# Substitutions in an antibody Fv against an MPN domain-containing protein

The target is an MPN domain-containing protein from Sphingomonadales: MQVMLSSALHAQMLALAEVAHPHECCGLLFGDDGAIRRMQPVANVSDTPDRAFEIDPAALIAAERAMRQGGERLIGHYHSHPNGRAEPSPCDAASAAADGRLWLVIAGRAITGWRAQSAGALLGRFDPVDLVLAD

The starting Fv, with heavy (H:) and light (L:) chains each numbered sequentially, is: VH: QVQLVQSGAEVKKPGASVKVSCKAFGYTFTDSSIHWVRQAPGQGLEWVGWIFPDSGSTRYAQKFQGRVTMTRDTSISTAYMELSRLRSDDTAVYYCARPHDDSLIRIDSWGQGTMVTVSS VL: DIQMTQSPSSVSASVGDRVTIACQASQYIVRGVNWYQQRPGKAPQLLIYKASTLQSGVPSRFSGSGSGTDFTLTINSLQPEDFATYYCQQSFLGPFTFGGGTKLEIK

In silico complex, binder last:
Amino acid sequence: MQVMLSSALHAQMLALAEVAHPHECCGLLFGDDGAIRRMQPVANVSDTPDRAFEIDPAALIAAERAMRQGGERLIGHYHSHPNGRAEPSPCDAASAAADGRLWLVIAGRAITGWRAQSAGALLGRFDPVDLVLAD
Amino acid sequence: QVQLVQSGAEVKKPGASVKVSCKAFGYTFTDSSIHWVRQAPGQGLEWVGWIFPDSGSTRYAQKFQGRVTMTRDTSISTAYMELSRLRSDDTAVYYCARPHDDSLIRIDSWGQGTMVTVSS
Amino acid sequence: DIQMTQSPSSVSASVGDRVTIACQASQYIVRGVNWYQQRPGKAPQLLIYKASTLQSGVPSRFSGSGSGTDFTLTINSLQPEDFATYYCQQSFLGPFTFGGGTKLEIK
Repeated sequence: MQVMLSSALHAQMLALAEVAHPHECCGLLFGDDGAIRRMQPVANVSDTPDRAFEIDPAALIAAERAMRQGGERLIGHYHSHPNGRAEPSPCDAASAAADGRLWLVIAGRAITGWRAQSAGALLGRFDPVDLVLAD
Repeated sequence: QVQLVQSGAEVKKPGASVKVSCKAFGYTFTDSSIHWVRQAPGQGLEWVGWIFPDSGSTRYAQKFQGRVTMTRDTSISTAYMELSRLRSDDTAVYYCARPHDDSLIRIDSWGQGTMVTVSS
Repeated sequence: DIQMTQSPSSVSASVGDRVTIACQASQYIVRGVNWYQQRPGKAPQLLIYKASTLQSGVPSRFSGSGSGTDFTLTINSLQPEDFATYYCQQSFLGPFTFGGGTKLEIK
């Protein structure tokens, strides 16, 4: 399964992670089933931002409301791993609902994509997504 | 050692176009973005846009949308910035710059600048 | 776009002085600030990135601080070569806008 994003958007995600390091950054992703069209950086409200993330609930509520009012479709989120592991963690898997949402993980210069599924290949939760740079 | 070498000064009339070149040395050209920044005489720095030489993907500051085009030729490791429909307030030094190898934000290599003068 | 408001626009100081330059972002940008020095007729030179990280080869009398929206560049024990113009730039989200600059002049 492929999901497209622009090289400019890809580079902006890497830059946001670099700015936040050694803390995890996070944000929301908007688009459709085949493409990420926009990202929105949000505050990481975790008490331990060096090793965890928590998306500000106000941002999630606003995004859900905007979508119900005919705005952009919220398709998932991204977060960074300062430790360099470009895969969802066991903690990520424990927190993820099997809702088909997109999870992007930023580590170093790598960005990997995953869908949260029941019985996913990684940690019983995540199936890999082929991220394709398309301009 | 990273080096960015720009084309020479240009004098243009209002309504014309200018194309400034930026040749890269000392690194793999397609591994790093190129930023373009201008500075009018006696004024501050103004970000114009950036290009990713691998894909050719670009992003421009809103002020320049529709007048600026950034391109590259990867065979000669050269980036270009073309500004059209020039007016006198486009008179500025135009710089190319790139970030450090492992960064997208640590912009530590700058070209020498290209003076573009727009006068009637 | 994120606006960067830099102050003061100019400052007169003597060799040996401590100088502080401020930059304020129009929104939260974490630590996404670069600082540059520009001498007349020369390209800008990076001094500091990520708000407080000193660029290689930059003297330790330069320091940066801040997080969120308020950032400062400090020059301790000003030297003759430090008389130049200084710019902040936000490096958080494109367009990567600059502050208006601070001209540091010899008193």

All structures and outcomes here are computed predictions, and none has been checked by experiment.

Step 1. How does L:V30N fare against the target compared with the starting design? It is predicted to fare far better and becomes the incumbent. The start has no reliable binding pose, whereas the variant settles with this CDR-L1 asparagine against target V19. A small polar residue may suit the loop better than branched valine.

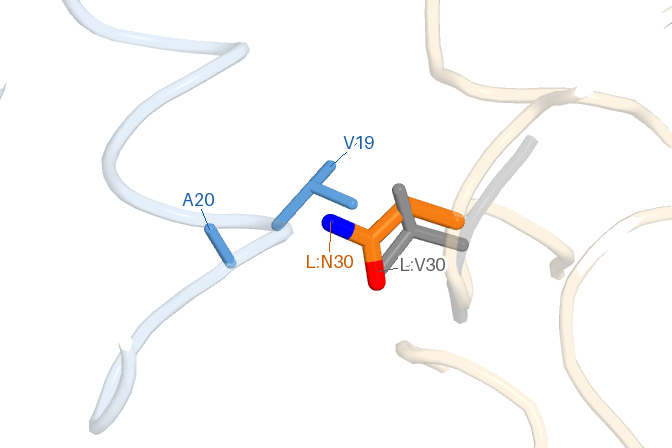
L:V30N is shown with the old side chain gray, the new one orange, and target V19 and A20 blue. Here and below, any dashes link polar atoms that lie close in one sampled model; only those that persist from model to model count as bonds in the text.

Step 2. Would L:K50N bind more weakly than the incumbent, or more strongly? More weakly, the prediction says. The CDR-L2 lysine hydrogen-bonds to the backbone of target E18 and H21 and rests against V19. Asparagine, probably too short, only grazes them. L:R31 gains a hydrogen bond to the target's V19 backbone, but H:I105 loses its packing on that residue.

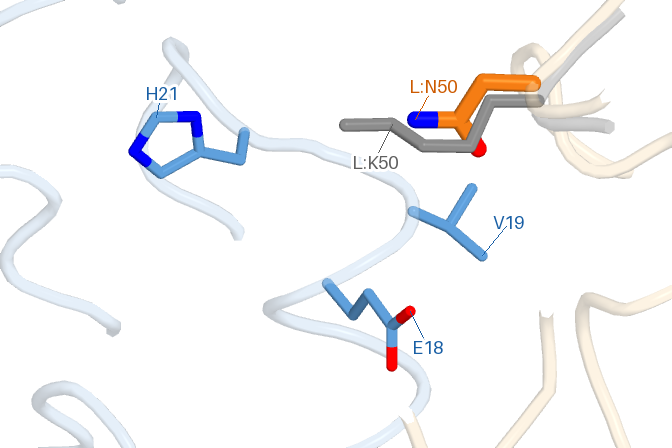
L:K50N is shown with target E18, V19 and H21.

Step 3. Is a colleague right that H:I105T binds more poorly than the incumbent? Yes, predicted binding is weaker. The CDR-H3 isoleucine lies against A15, E18 and V19 on a target helix. Threonine trades that packing for a hydrogen bond to E18, which apparently cannot replace the nonpolar contact.

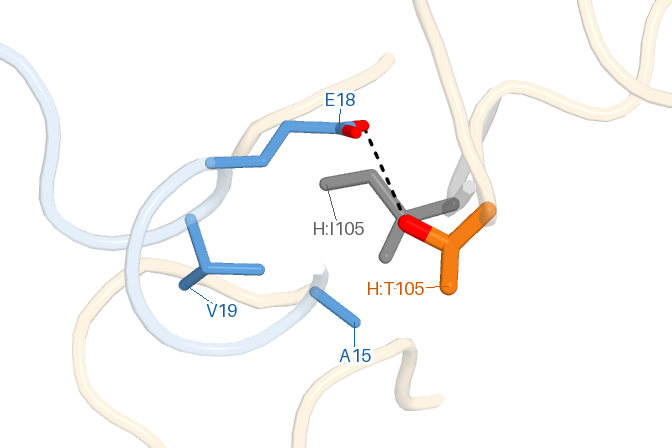
H:I105T is shown with target A15, E18 and V19.

Step 4. How does L:I29F compare with the incumbent? It fares far worse in the model. The CDR-L1 isoleucine only brushes target V19, yet phenylalanine leaves the Fv without a dependable placement. The ring may distort the loop that carries L:N30.

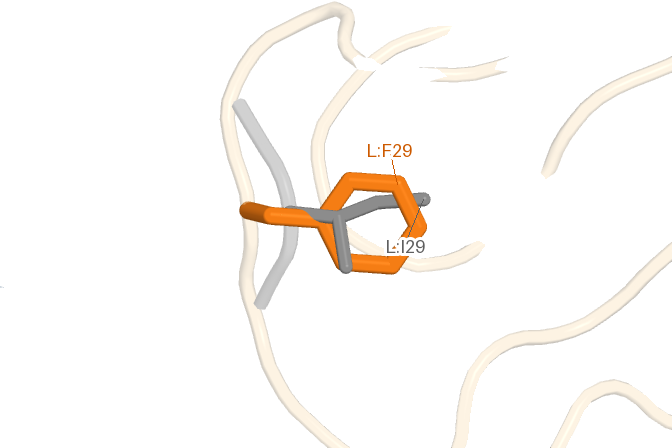
L:I29F is shown with no target residue near enough to draw.

Step 5. Would H:I105F weaken or strengthen binding? It is expected to weaken it greatly. The incumbent's isoleucine fits against target A15, E18 and V19, while the variant has no convincing pose. Both side chains are hydrophobic, so shape probably matters too.

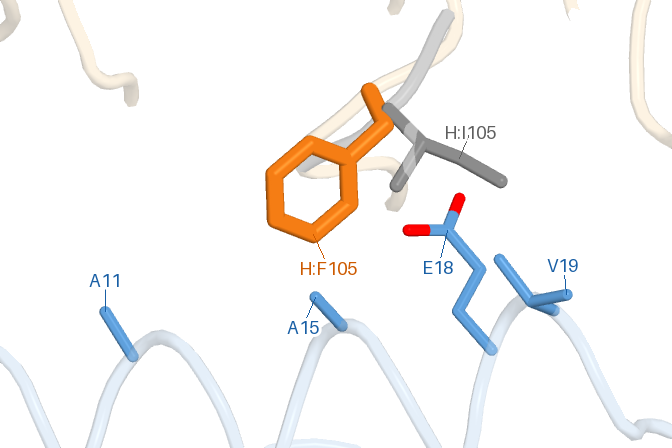
H:I105F is shown with target A11, A15, E18 and V19.

Step 6. Is it true that H:L104W binds more poorly than the incumbent? Yes, far more poorly, by prediction. Like leucine, tryptophan at this CDR-H3 position contacts target A11, L14 and A15 and hydrogen-bonds through its backbone to E18. These unchanged contacts do not explain the drop.

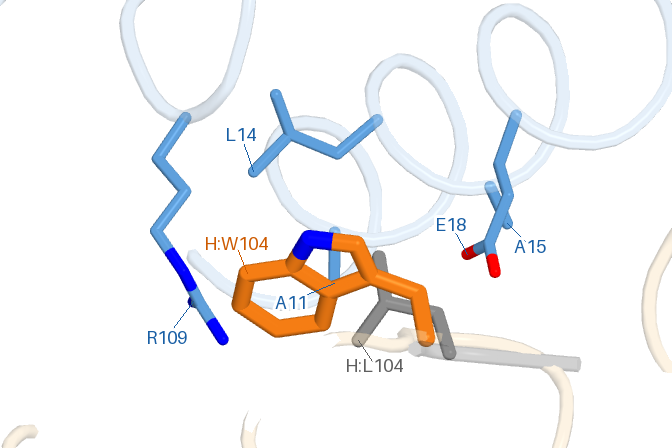
H:L104W is shown with target A11, L14, A15, E18 and R109.

Step 7. How does H:L104G fare beside the incumbent? The computed result is far worse. Glycine removes the side chain that covers target A11, L14 and A15, and no clear binding arrangement remains. Lost packing and a looser loop are both plausible causes.

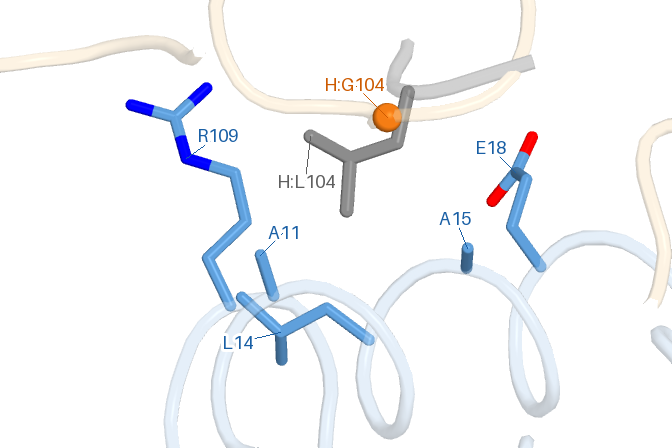
H:L104G is shown with target A11, L14, A15, E18 and R109.

Step 8. Would H:I105H bind more weakly or more strongly? Much more weakly, as modelled. With histidine, the Fv cannot be placed with confidence. A flat, polar ring seems a poor substitute for isoleucine against target A15, E18 and V19.

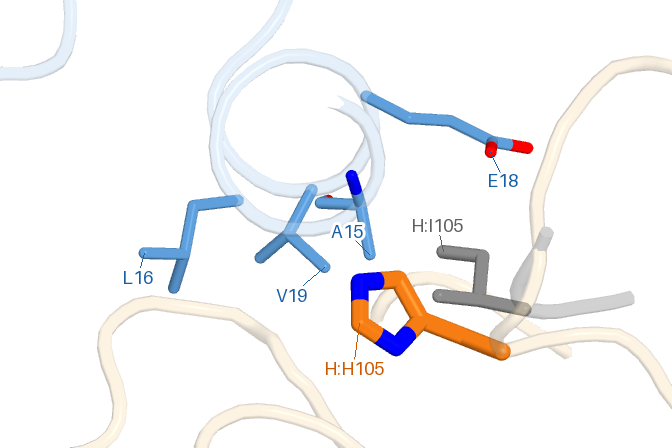
H:I105H is laid onto the earlier design's pose beside target A15, L16, E18 and V19.

Step 9. A colleague expects H:L104Y to bind more poorly than the incumbent; does the prediction agree? Yes, by a wide margin. Leucine's packing on target A11, L14 and A15 gives way to an uncertain pose. Together with tryptophan and glycine, tyrosine suggests that this site prefers a medium-sized aliphatic side chain.

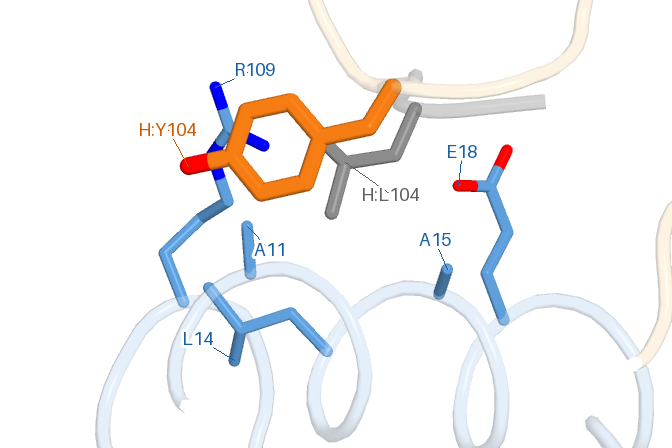
H:L104Y is laid onto the earlier design's pose beside target A11, L14, A15, E18 and R109.

Step 10. How does H:I105R measure up to the incumbent? It is predicted to fare far worse. Arginine could in principle pair with target E18, but no trustworthy pose emerges. Its long, charged side chain probably cannot reproduce isoleucine's compact fit against target A15 and V19.

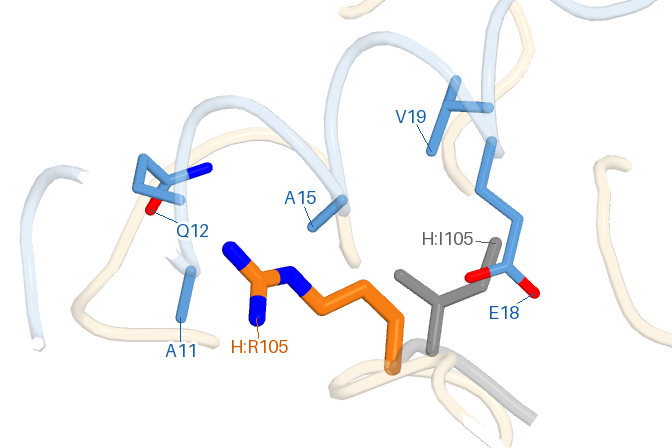
H:I105R is laid onto the earlier design's pose beside target A11, Q12, A15, E18 and V19.

Step 11. Would L:F92D loosen or tighten binding? Much looser binding is expected. The CDR-L3 phenylalanine lies against target L16 and P41, and its backbone hydrogen-bonds to Q12. The aspartate variant lacks a settled pose, plausibly because a small, charged group is ill suited to that nonpolar patch.

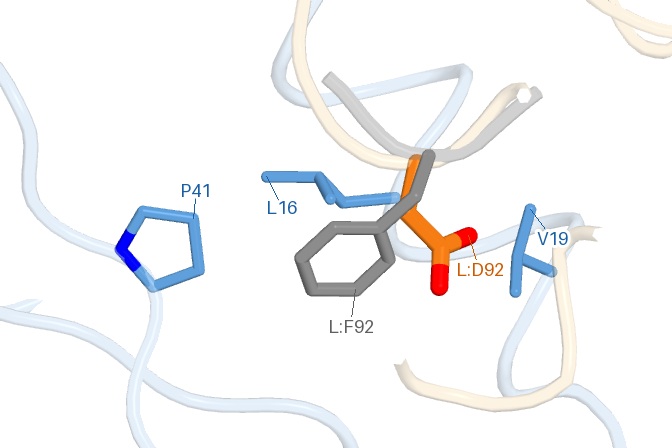
L:F92D is laid onto the earlier design's pose beside target L16, V19 and P41.

Step 12. Is a colleague right that H:D101G binds more poorly than the incumbent? No, it is predicted to bind more strongly, and the substitution is kept. The CDR-H3 aspartate only skims target R109. Glycine makes no lasting contact itself, but the backbone of neighboring H:D102 gains a hydrogen bond to target R109, perhaps because the loop can now bend differently.

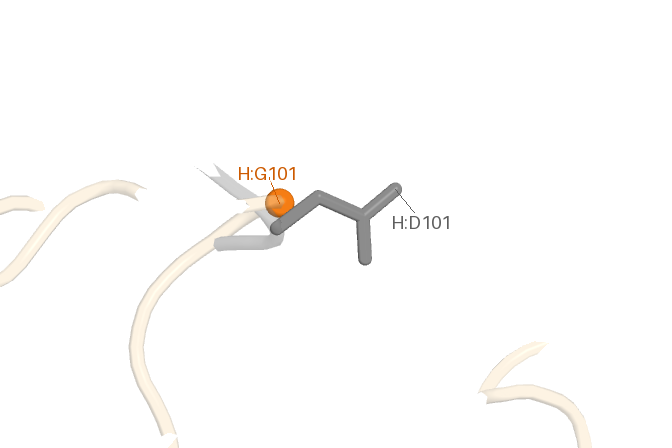
H:D101G is shown with no target residue near enough to draw.

Step 13. How does L:F96D fare when added to the L:V30N/H:D101G incumbent? It fares worse in the model. The CDR-L3 phenylalanine lightly touches target Q12, while aspartate has no consistent contact. H:W50 gains packing on target A11 as H:F52 loses it, and H:R59 gains a hydrogen bond to target Q12 as the L:G94 backbone loses one. The ring may therefore help position residues in both chains.

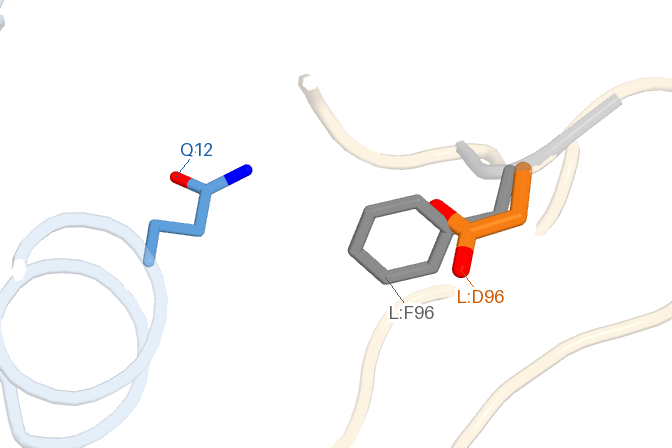
L:F96D is shown with target Q12.

Step 14. Would L:G32L bind more weakly than the incumbent, or more strongly? Far more weakly, according to the prediction. The CDR-L1 glycine sits just within reach of target V19, and with leucine the pose becomes unreliable. There may be no room for a large side chain here.

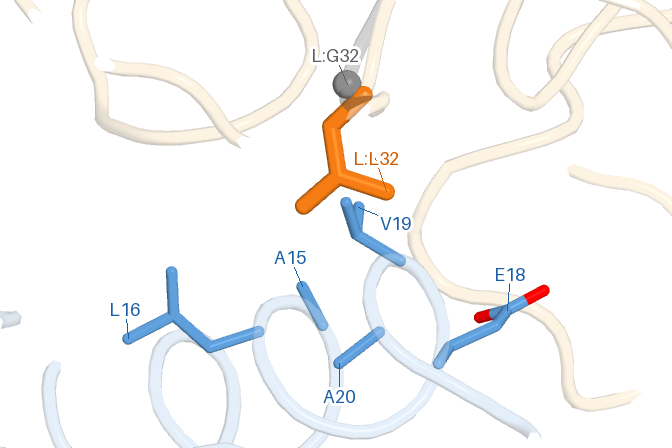
L:G32L is laid onto the earlier design's pose beside target A15, L16, E18, V19 and A20.

Step 15. Is it true that H:F52Y binds more poorly than the incumbent? Yes, computed binding is weaker. The CDR-H2 phenylalanine rests on target A11, whereas tyrosine holds no stable contact. Its added hydroxyl may displace the ring from this small nonpolar spot.

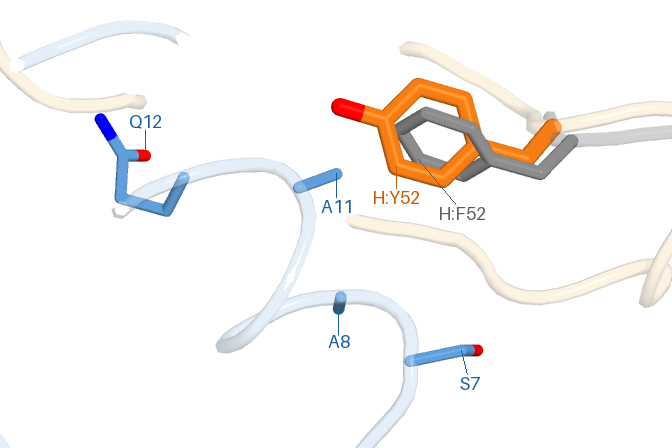
H:F52Y is shown with target S7, A8, A11 and Q12.

Step 16. How does L:L93Y compare with the incumbent? It is predicted to fare better and is carried forward. The CDR-L3 leucine packs only against target Q12. Tyrosine keeps that contact, reaches target L16, M39 and P41, and hydrogen-bonds to the M39 backbone. Its broad ring and polar tip probably both help it bridge the target's helix and strand.

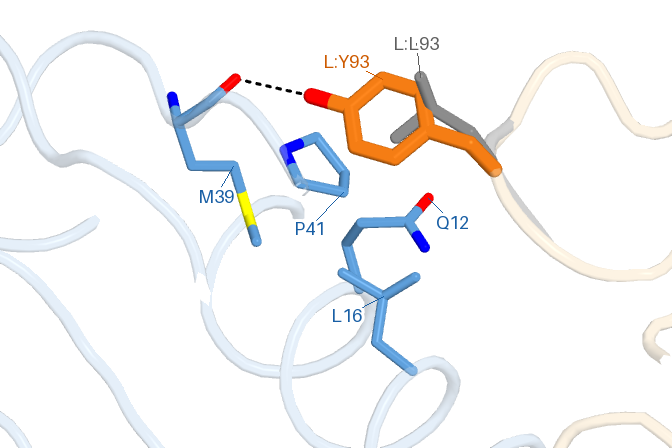
L:L93Y is shown with target Q12, L16, M39 and P41.

The best design overall, L:V30N/H:D101G/L:L93Y, ranks far above the start, and its interface is predicted with moderate confidence: VH: QVQLVQSGAEVKKPGASVKVSCKAFGYTFTDSSIHWVRQAPGQGLEWVGWIFPDSGSTRYAQKFQGRVTMTRDTSISTAYMELSRLRSDDTAVYYCARPHGDSLIRIDSWGQGTMVTVSS VL: DIQMTQSPSSVSASVGDRVTIACQASQYINRGVNWYQQRPGKAPQLLIYKASTLQSGVPSRFSGSGSGTDFTLTINSLQPEDFATYYCQQSFYGPFTFGGGTKLEIK

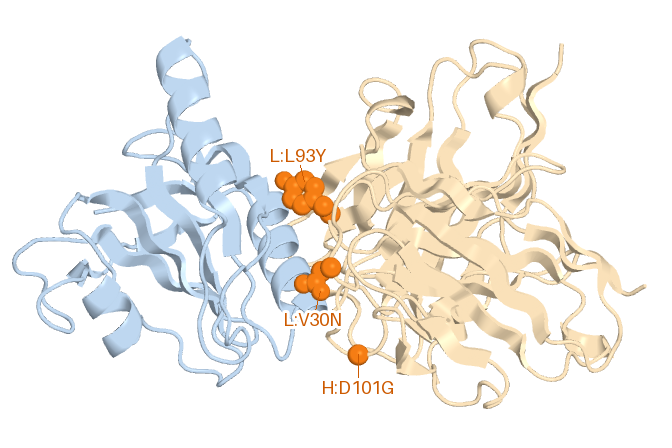
The final complex shows the target in pale blue and the binder in pale orange, with side chains that differ from the start as orange spheres.

The predictions favor closely fitted nonpolar side chains along the target helix from A11 to V19: leucine at H:104, isoleucine at H:105 and phenylalanine at H:52. Aromatic L:F92 and L:Y93 suit the patch around target L16 and P41, while asparagine is preferred to valine at L:30, beside target V19.

Around this packing, the models favor hydrogen bonds involving backbone atoms. L:K50 and L:Y93 have the length to reach the target's backbone, the backbones of L:F92 and L:G94 engage target Q12, and glycine at H:101 appears to let H:D102 engage target R109.

They disfavor aromatic rings at H:104 or H:105, glycine at H:104, polar or charged groups at H:105, a hydroxyl on H:F52 and aspartate at L:92 or L:96. Added bulk at L:I29 or L:G32 is also predicted to be very costly, even though both residues scarcely meet the target.